User: A phenylalanine on a helix marks a site rich in alanine and leucine on my target, an HPt domain-containing protein from unclassified Picosynechococcus.

Target: MAPSSAADEVNLENLARMVSYDFVILQDLVETFLGNTPLLITAMQTGYEQHNQAELVRNAHTLKSTSRLFQMEQFAHQCQALEEAAHAQDWALVATLLQQLEQDYQAIAAALALKLAQLMT

Starting nanobody: DVQLVESGGGLVQAGGSLRLSCAASGFTLGEHIMYWGRQAPGKGREWVSGILPYSDITAYAKSVKGRFTISRDNAKNTLYLQMNNLKPEDTALYYCARPGGSKNNLMYWGQGTQVTVSS

Backbone model:
């Protein structure tokens, strides 16, 4: 059995219950997350490249909050760690954490897309 | 009007390859999550792949990962599924789909294209 991946915490049942199983709202929440998160990650990468602490912290904070809406606590913890590294201006750690975040997001996004389709059929 | 039209299916021997196309009209394909699904005779619908809007992020069911590749050409507003190392269990009606975003239409579907893999 492979080790746990970032996708293992993806579970849309709690969010579906939160919206009273209104699948139009669920679809909108999932699609908004999938559409916005690449923009946040790109903004964080730009912030890293420019050593722009404020931009990096702001976008990591936003992603942390939306991750918690989806109850993806491990991914939210990665965002928190990135905020802390940016506050400390530890740019080498920022680079490492950003690379990990990007890889984990790809696994999360793939899982969200397929689980959404499964709930809607 | 949203329309999805699949093509490229056919009869192929095990181990062979096919490339399916899904021509989209009435919307910009790259702005929506897009899926490929399939349904074998007498079986339930199975989602096999997805591609996210505005990104290169793709998703695959375990049964096809490493053999199938989803892609899109935004200039042609067309979604593709490259299917390699086909197996008899891949025999199915293949269709593309996108979320509909309304209570009356949660998913838009194409009519599908038949893929038959002989042993």
């Amino acid at each position: 059995m492979a080790p746990s991946s970032a996708a293992d915490e993806v579970n849309l049942e709690n969010l579906a219950r939160m919206v009273s199983y209104d699948f139009v709202i669920l679809q909108d929440l999932v699609e908004t997350f999938l559409g916005n998160t690449p923009l946040l990650i790109t903004a964080m990468q730009t912030g890293y490249e420019q050593h722009n602490q404020a931009e990096l912290v702001r976008n990591a904070h936003t992603l942390k909050s939306t991750s918690r809406l989806f109850q993806m606590e491990q991914f939210a913890h990665q965002c928190q760690a990135l905020e802390e590294a940016a506050h400390a201006q530890d740019w080498a750690l920022v680079a490492t954490l950003l690379q990990q975040l990007e890889q984990d997001y790809q696994a999360i996004a793939a899982a969200l897309a397929l689980k959404l389709a499964q709930l809607m059929t | 009007d949203v329309q999805l039209v699949e093509s490229g299916g056919g009869l192929v021997q095990a181990g062979g390859s096919l490339r399916l196309s899904c021509a989209a009209s009435g919307f910009t394909l790259g702005e929506h999550i897009m899926y490929w699904g399939r349904q074998a005779p007498g079986k339930g619908r199975e989602w096999v792949s997805g591609i996210l809007p505005y990104s290169d992020i793709t998703a695959y069911a375990k049964s096809v990962k490493g053999r199938f590749t989803i892609s899109r050409d935004n200039a042609k507003n067309t979604l593709y599924l490259q299917m390699n190392n086909l197996k008899p269990e891949d025999t199915a009606l293949y269709y593309c789909a996108r979320p509909g975003g309304s209570k009356n239409n949660l998913m838009y579907w194409g009519q599908g294209t038949q893929v038959t893999v002989s042993s």

Model: Every structure and binding effect here is computed, not measured. Numbering runs sequentially along each chain, without an antibody scheme, and all substitutions are in the nanobody. Each round is built on the running best and compared with it.

User: The first round is p.Ser55Asn in CDR2, where serine makes no steady target contact. What happens?

Model: It is predicted to diminish binding sharply. No reliable pose emerges, so contacts cannot explain why.

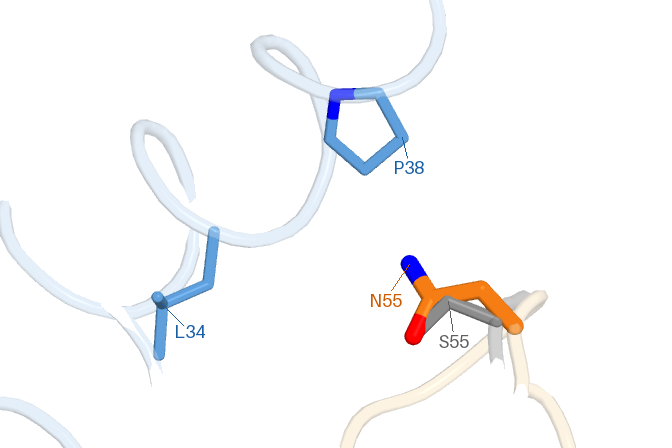
p.Ser55Asn overlaid on the earlier pose near target Leu34 and Pro38, with the old side chain gray, the new orange and target residues blue. Here and below, any dashes link polar atoms that lie close in one sampled model; some don't hold up in repeat predictions, and the text doesn't count them.

User: What about p.Met107Phe in CDR3? The methionine grazes target Met120.

Model: Predicted affinity is much lower, with no dependable pose to interpret. The start remains the running best.

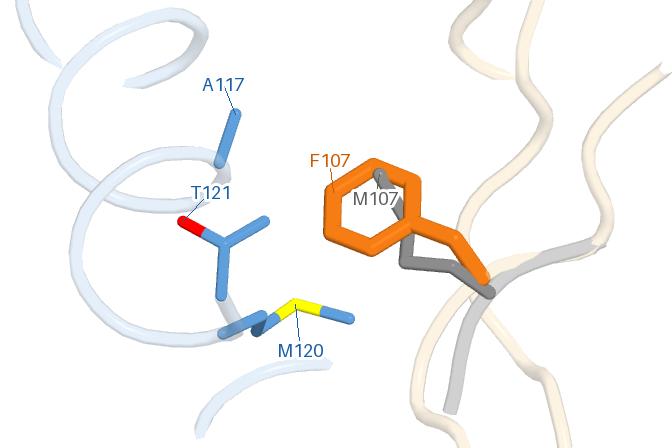
p.Met107Phe overlaid near target Ala117, Met120 and Thr121.

User: And p.Ser55Asn + p.Gly100Ser? Ser55 has no steady partner, while Gly100 in CDR3 brushes target Gln27.

Model: The predicted effect is positive, making this the running best. Asn55 grazes target Pro38, and Ser100 has no steady contact. Binder Lys103 gains a salt bridge to target Asp22, while binder Leu52 leaves target Ala109. The loops may settle differently, since Asn55 alone is predicted to be unfavorable.

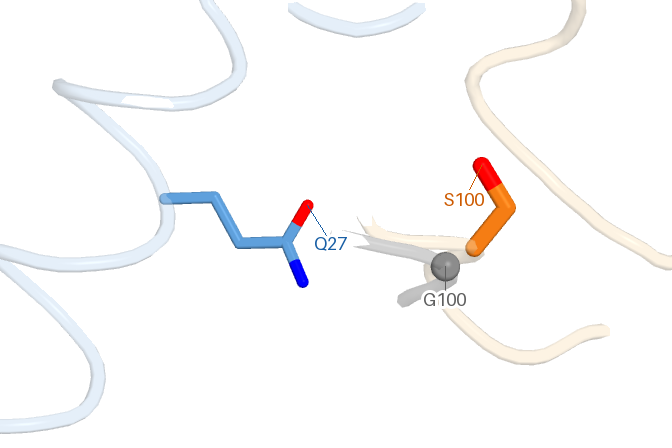
p.Gly100Ser near target Gln27.

User: Take p.Tyr35Val + p.Pro99Met. Tyr35 in CDR1 hydrogen-bonds to the target's Ala113 backbone and lies against Ala113, Leu114 and Ala117. Pro99 in CDR3 skims target Gln27, Glu31 and Met120.

Model: The pair is predicted to destabilize the complex greatly, leaving its arrangement uncertain. Valine lacks tyrosine's reach and hydroxyl, but either substitution could be responsible.

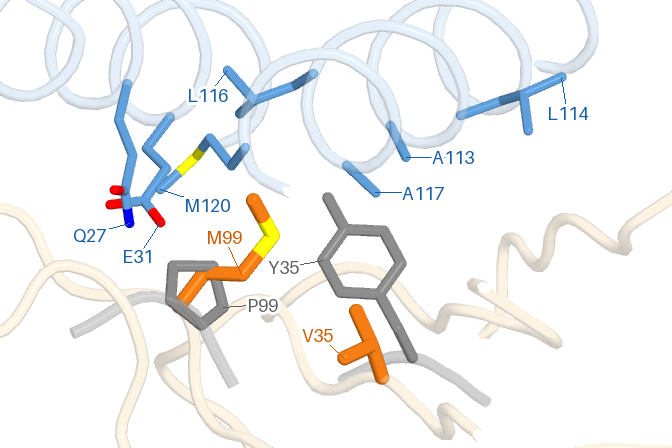
p.Tyr35Val + p.Pro99Met near target Gln27, Glu31, Ala113 and Ala117.

User: How does p.Pro99Leu fare, replacing just that lightly touching proline?

Model: Its predicted effect is strongly negative. There is no trustworthy pose, though proline's rigid ring may be needed to shape the base of CDR3.

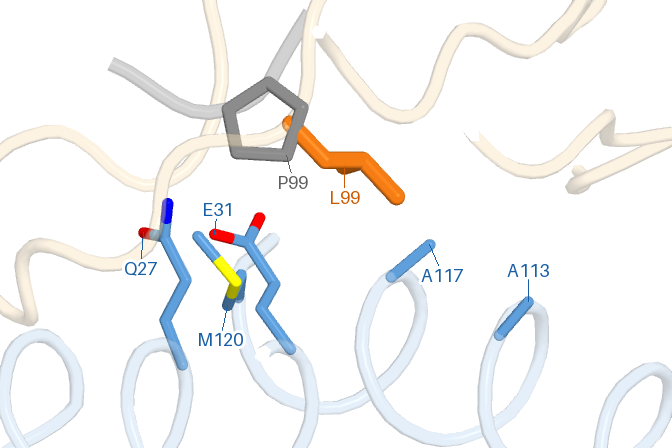
p.Pro99Leu overlaid near target Gln27, Glu31 and Met120.

User: And p.Pro99Asp + p.Ser100Arg, changing the same proline and its unengaged neighbor?

Model: Predicted affinity is far lower, and the nanobody cannot be placed reliably. Aspartate might repel target Glu31 or loosen the loop, but arginine's share is unknown.

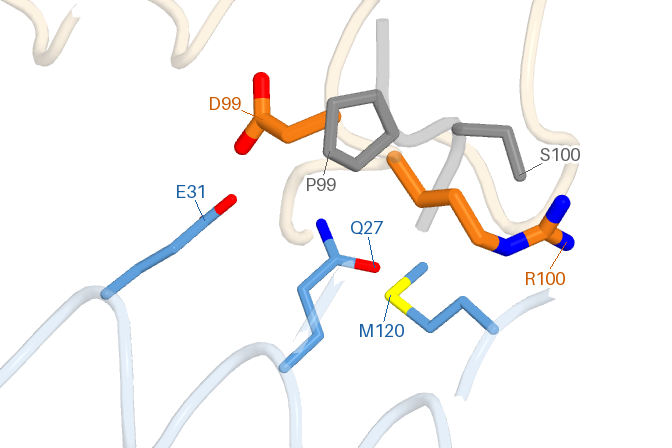
p.Pro99Asp + p.Ser100Arg overlaid near target Gln27, Glu31 and Met120.

User: This round is p.Asn104Lys + p.Met107Phe in CDR3. Asn104 has no steady contact, and Met107 now rests on target Ala117.

Model: Together they are predicted to boost binding, and both carry forward. Phe107 covers target Ala117 and Met120, while Lys104 finds no lasting partner. The ring plausibly suits this nonpolar patch, but it fares badly alone in the starting design, so it may depend on Lys104 or the earlier pair.

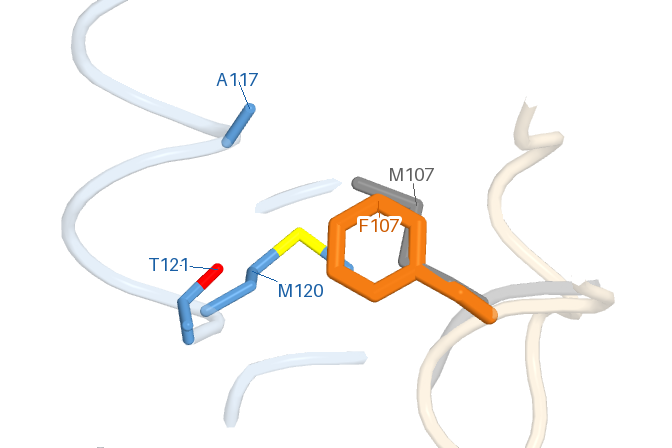
p.Met107Phe beside target Ala117, Met120 and Thr121.

User: What of p.Leu52Tyr? This CDR2 leucine sits against target Leu34.

Model: It is predicted to destabilize the complex severely. No convincing pose remains, perhaps because tyrosine is too bulky for the spot.

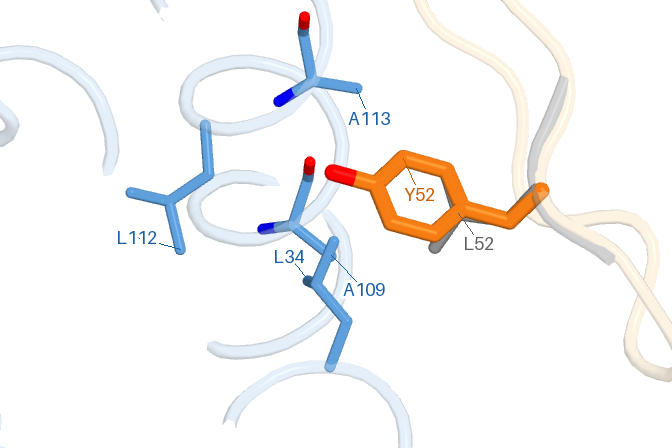
p.Leu52Tyr overlaid near target Leu34, Ala109, Leu112 and Ala113.

User: And p.Gly50Ala in CDR2, where glycine just reaches target Leu114?

Model: Predicted affinity is higher, so Ala50 joins the running best. It lightly touches target Ala113 and Leu114. The backbone of binder Gly101 gains a hydrogen bond to target Gln27, while binder Tyr35 comes off target Leu114. The methyl may fill a small gap and shift how the nanobody sits.

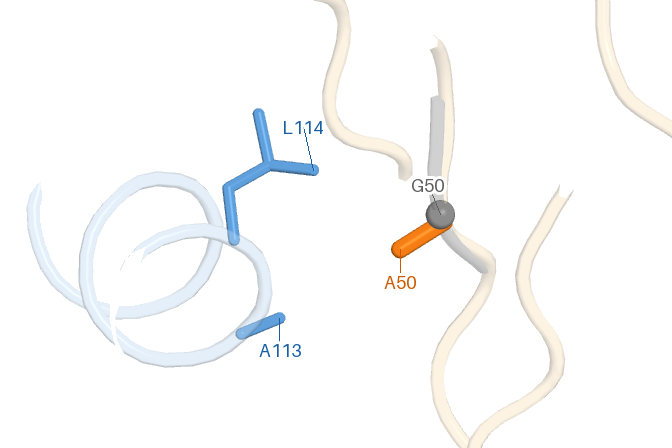
p.Gly50Ala beside target Ala113 and Leu114.

User: How about p.Tyr35Trp? Tyrosine still bonds to the target's Ala113 backbone and covers Ala113 and Ala117.

Model: The predicted effect is negative. Tryptophan keeps the hydrogen bond and the Ala117 contact but no longer nestles against Ala113, and binder Gly101 loses its bond to target Gln27. The larger ring probably fits this helix less closely.

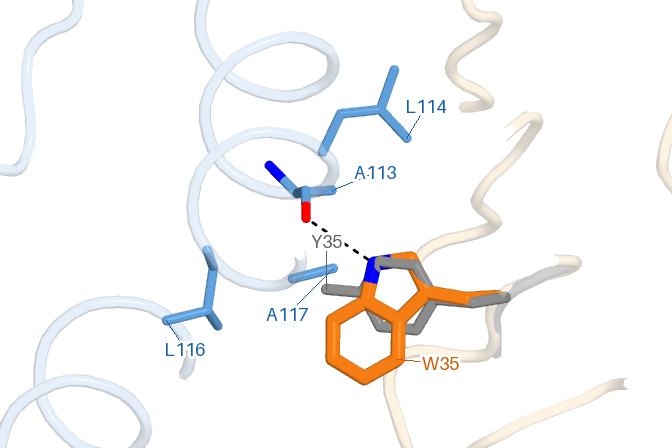
p.Tyr35Trp beside target Ala113, Leu114, Leu116 and Ala117.

User: Consider p.Ile33His + p.Pro99Thr. Ile33 in CDR1 leans on target Glu31, and Pro99 on target Gln27.

Model: These are predicted to diminish binding greatly. Both contacts persist, His33 adds target Leu34, and Thr99 hydrogen-bonds to Glu31, but binder Gly101 loses its bond. Loop shape may matter more than added contacts, although this round isolates neither substitution.

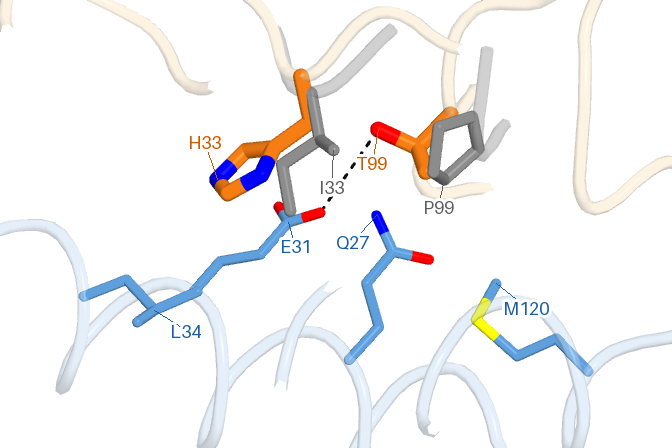
p.Ile33His + p.Pro99Thr near target Gln27, Glu31 and Leu34.

User: What if p.Ser100Gly restores the glycine? Serine now brushes target Gln27.

Model: Predicted affinity is about the same, and the running best keeps serine. Glycine also brushes Gln27, while binder Trp47 and Phe107 pick up packing against target Thr121. The serine side chain seems dispensable in this background.

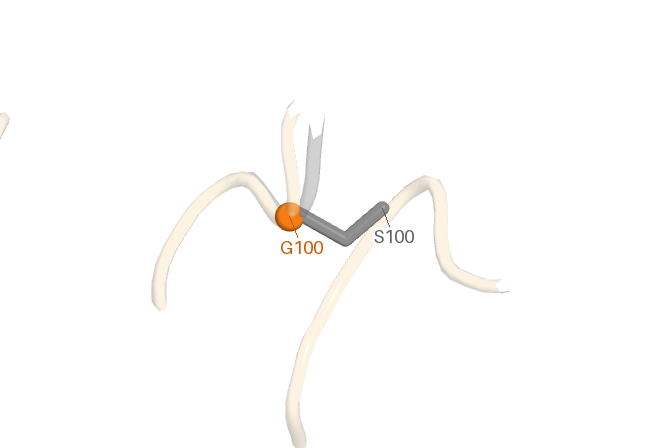
p.Ser100Gly, with no target residue close enough to draw.

User: And p.Asn105Gln, at a CDR3 position without steady target contact?

Model: The predicted effect is roughly neutral, so Asn105 stays. Glutamine is equally unengaged, which probably explains it.

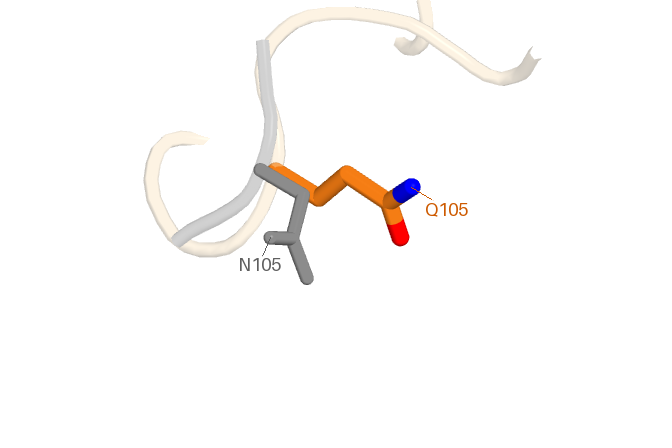
p.Asn105Gln, with no target residue in drawing range.

User: What does p.Ser100Glu + p.Leu106Thr do? Ser100 skims target Gln27, and Leu106 in CDR3 presses against target Phe23 and Met120.

Model: It is predicted to destabilize the complex markedly. Glu100 still skims Gln27, but Thr106 loses Phe23 and scarcely reaches Met120. The hydrogen bond to target Gln27 and the salt bridge to target Asp22 also disappear. Lost nonpolar contact, added negative charge near an acidic surface, or both could be the cause.

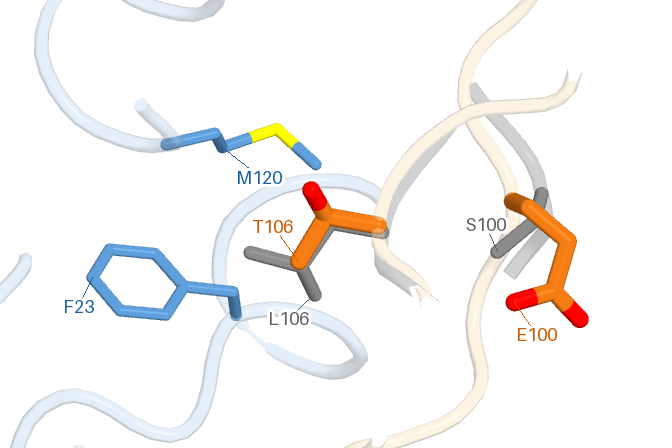
p.Ser100Glu + p.Leu106Thr with target Phe23 and Met120.

User: How does p.Tyr35Met + p.Asn55Tyr fare? Tyr35 holds its hydrogen bond to the target's Ala113 backbone and rests on Ala113 and Ala117, while Asn55 grazes target Pro38.

Model: The predicted effect is strongly negative, and the model settles on no reliable arrangement. Methionine has neither an aromatic ring nor a side-chain hydrogen-bond donor, which may matter, but the tyrosine at position 55 could also contribute.

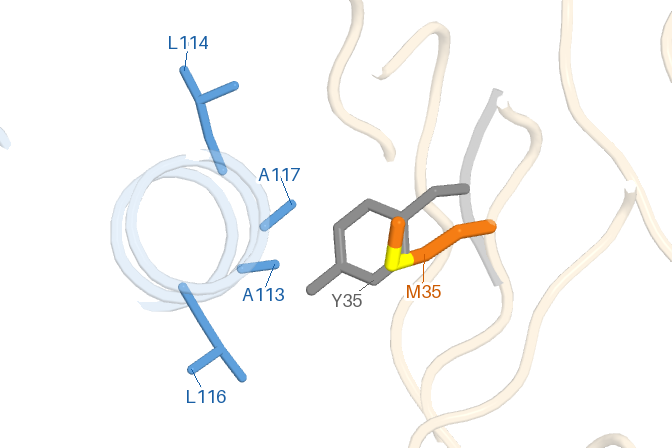
p.Tyr35Met near target Ala113, Leu114, Leu116 and Ala117.

User: And p.Leu106Trp, replacing the leucine that lies against target Phe23 and Met120?

Model: Predicted affinity is lower. Tryptophan keeps both partners, so the contacts don't explain the drop; leucine's shape may simply fit better.

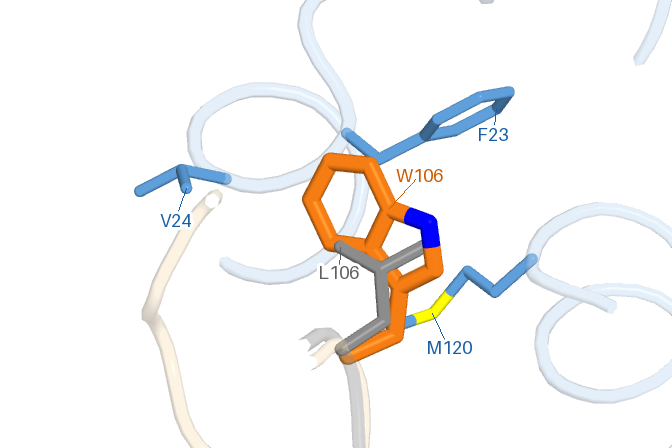
p.Leu106Trp beside target Phe23, Val24 and Met120.

User: Which design ranks highest overall?

Model: The one carrying p.Gly50Ala + p.Ser55Asn + p.Gly100Ser + p.Asn104Lys + p.Met107Phe. Its predicted affinity is far higher than the start's, and its interface is modelled with confidence.

Final nanobody: DVQLVESGGGLVQAGGSLRLSCAASGFTLGEHIMYWGRQAPGKGREWVSAILPYNDITAYAKSVKGRFTISRDNAKNTLYLQMNNLKPEDTALYYCARPSGSKKNLFYWGQGTQVTVSS

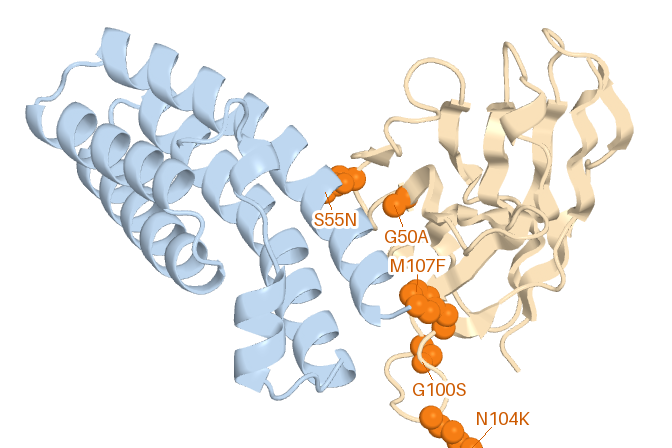
The whole final complex, with the target pale blue, the binder pale orange and the side chains that differ from the start as orange spheres.

User: What does this target want from a binder?

Model: The predictions favor close, mostly nonpolar cover of the target helix bearing Ala113, Ala117 and Met120. Binder Tyr35 and framework Trp47 supply aromatic rings that also hydrogen-bond to its backbone. Binder Ile57 and Ala59 lie along the same helix, alanine does better than glycine at position 50, and Phe107 is favored only alongside other substitutions.

On the other part of the site, the predictions favor binder Leu52 against target Leu34 and binder Leu106 against target Phe23, with binder Ile33 resting on target Glu31. In CDR3, Pro99 and the Gly101 backbone meet target Gln27, and Lys103 offers a positive charge to target Asp22. Binder position 100 tolerates serine or glycine in the final background, and position 105 asparagine or glutamine.

The predictions argue against larger rings at binder positions 35, 52 and 106. Every variant lacking Pro99 or an aromatic residue at 35 ranks far lower, as does the one pairing Glu100 with Thr106, though among these only p.Pro99Leu is assessed alone.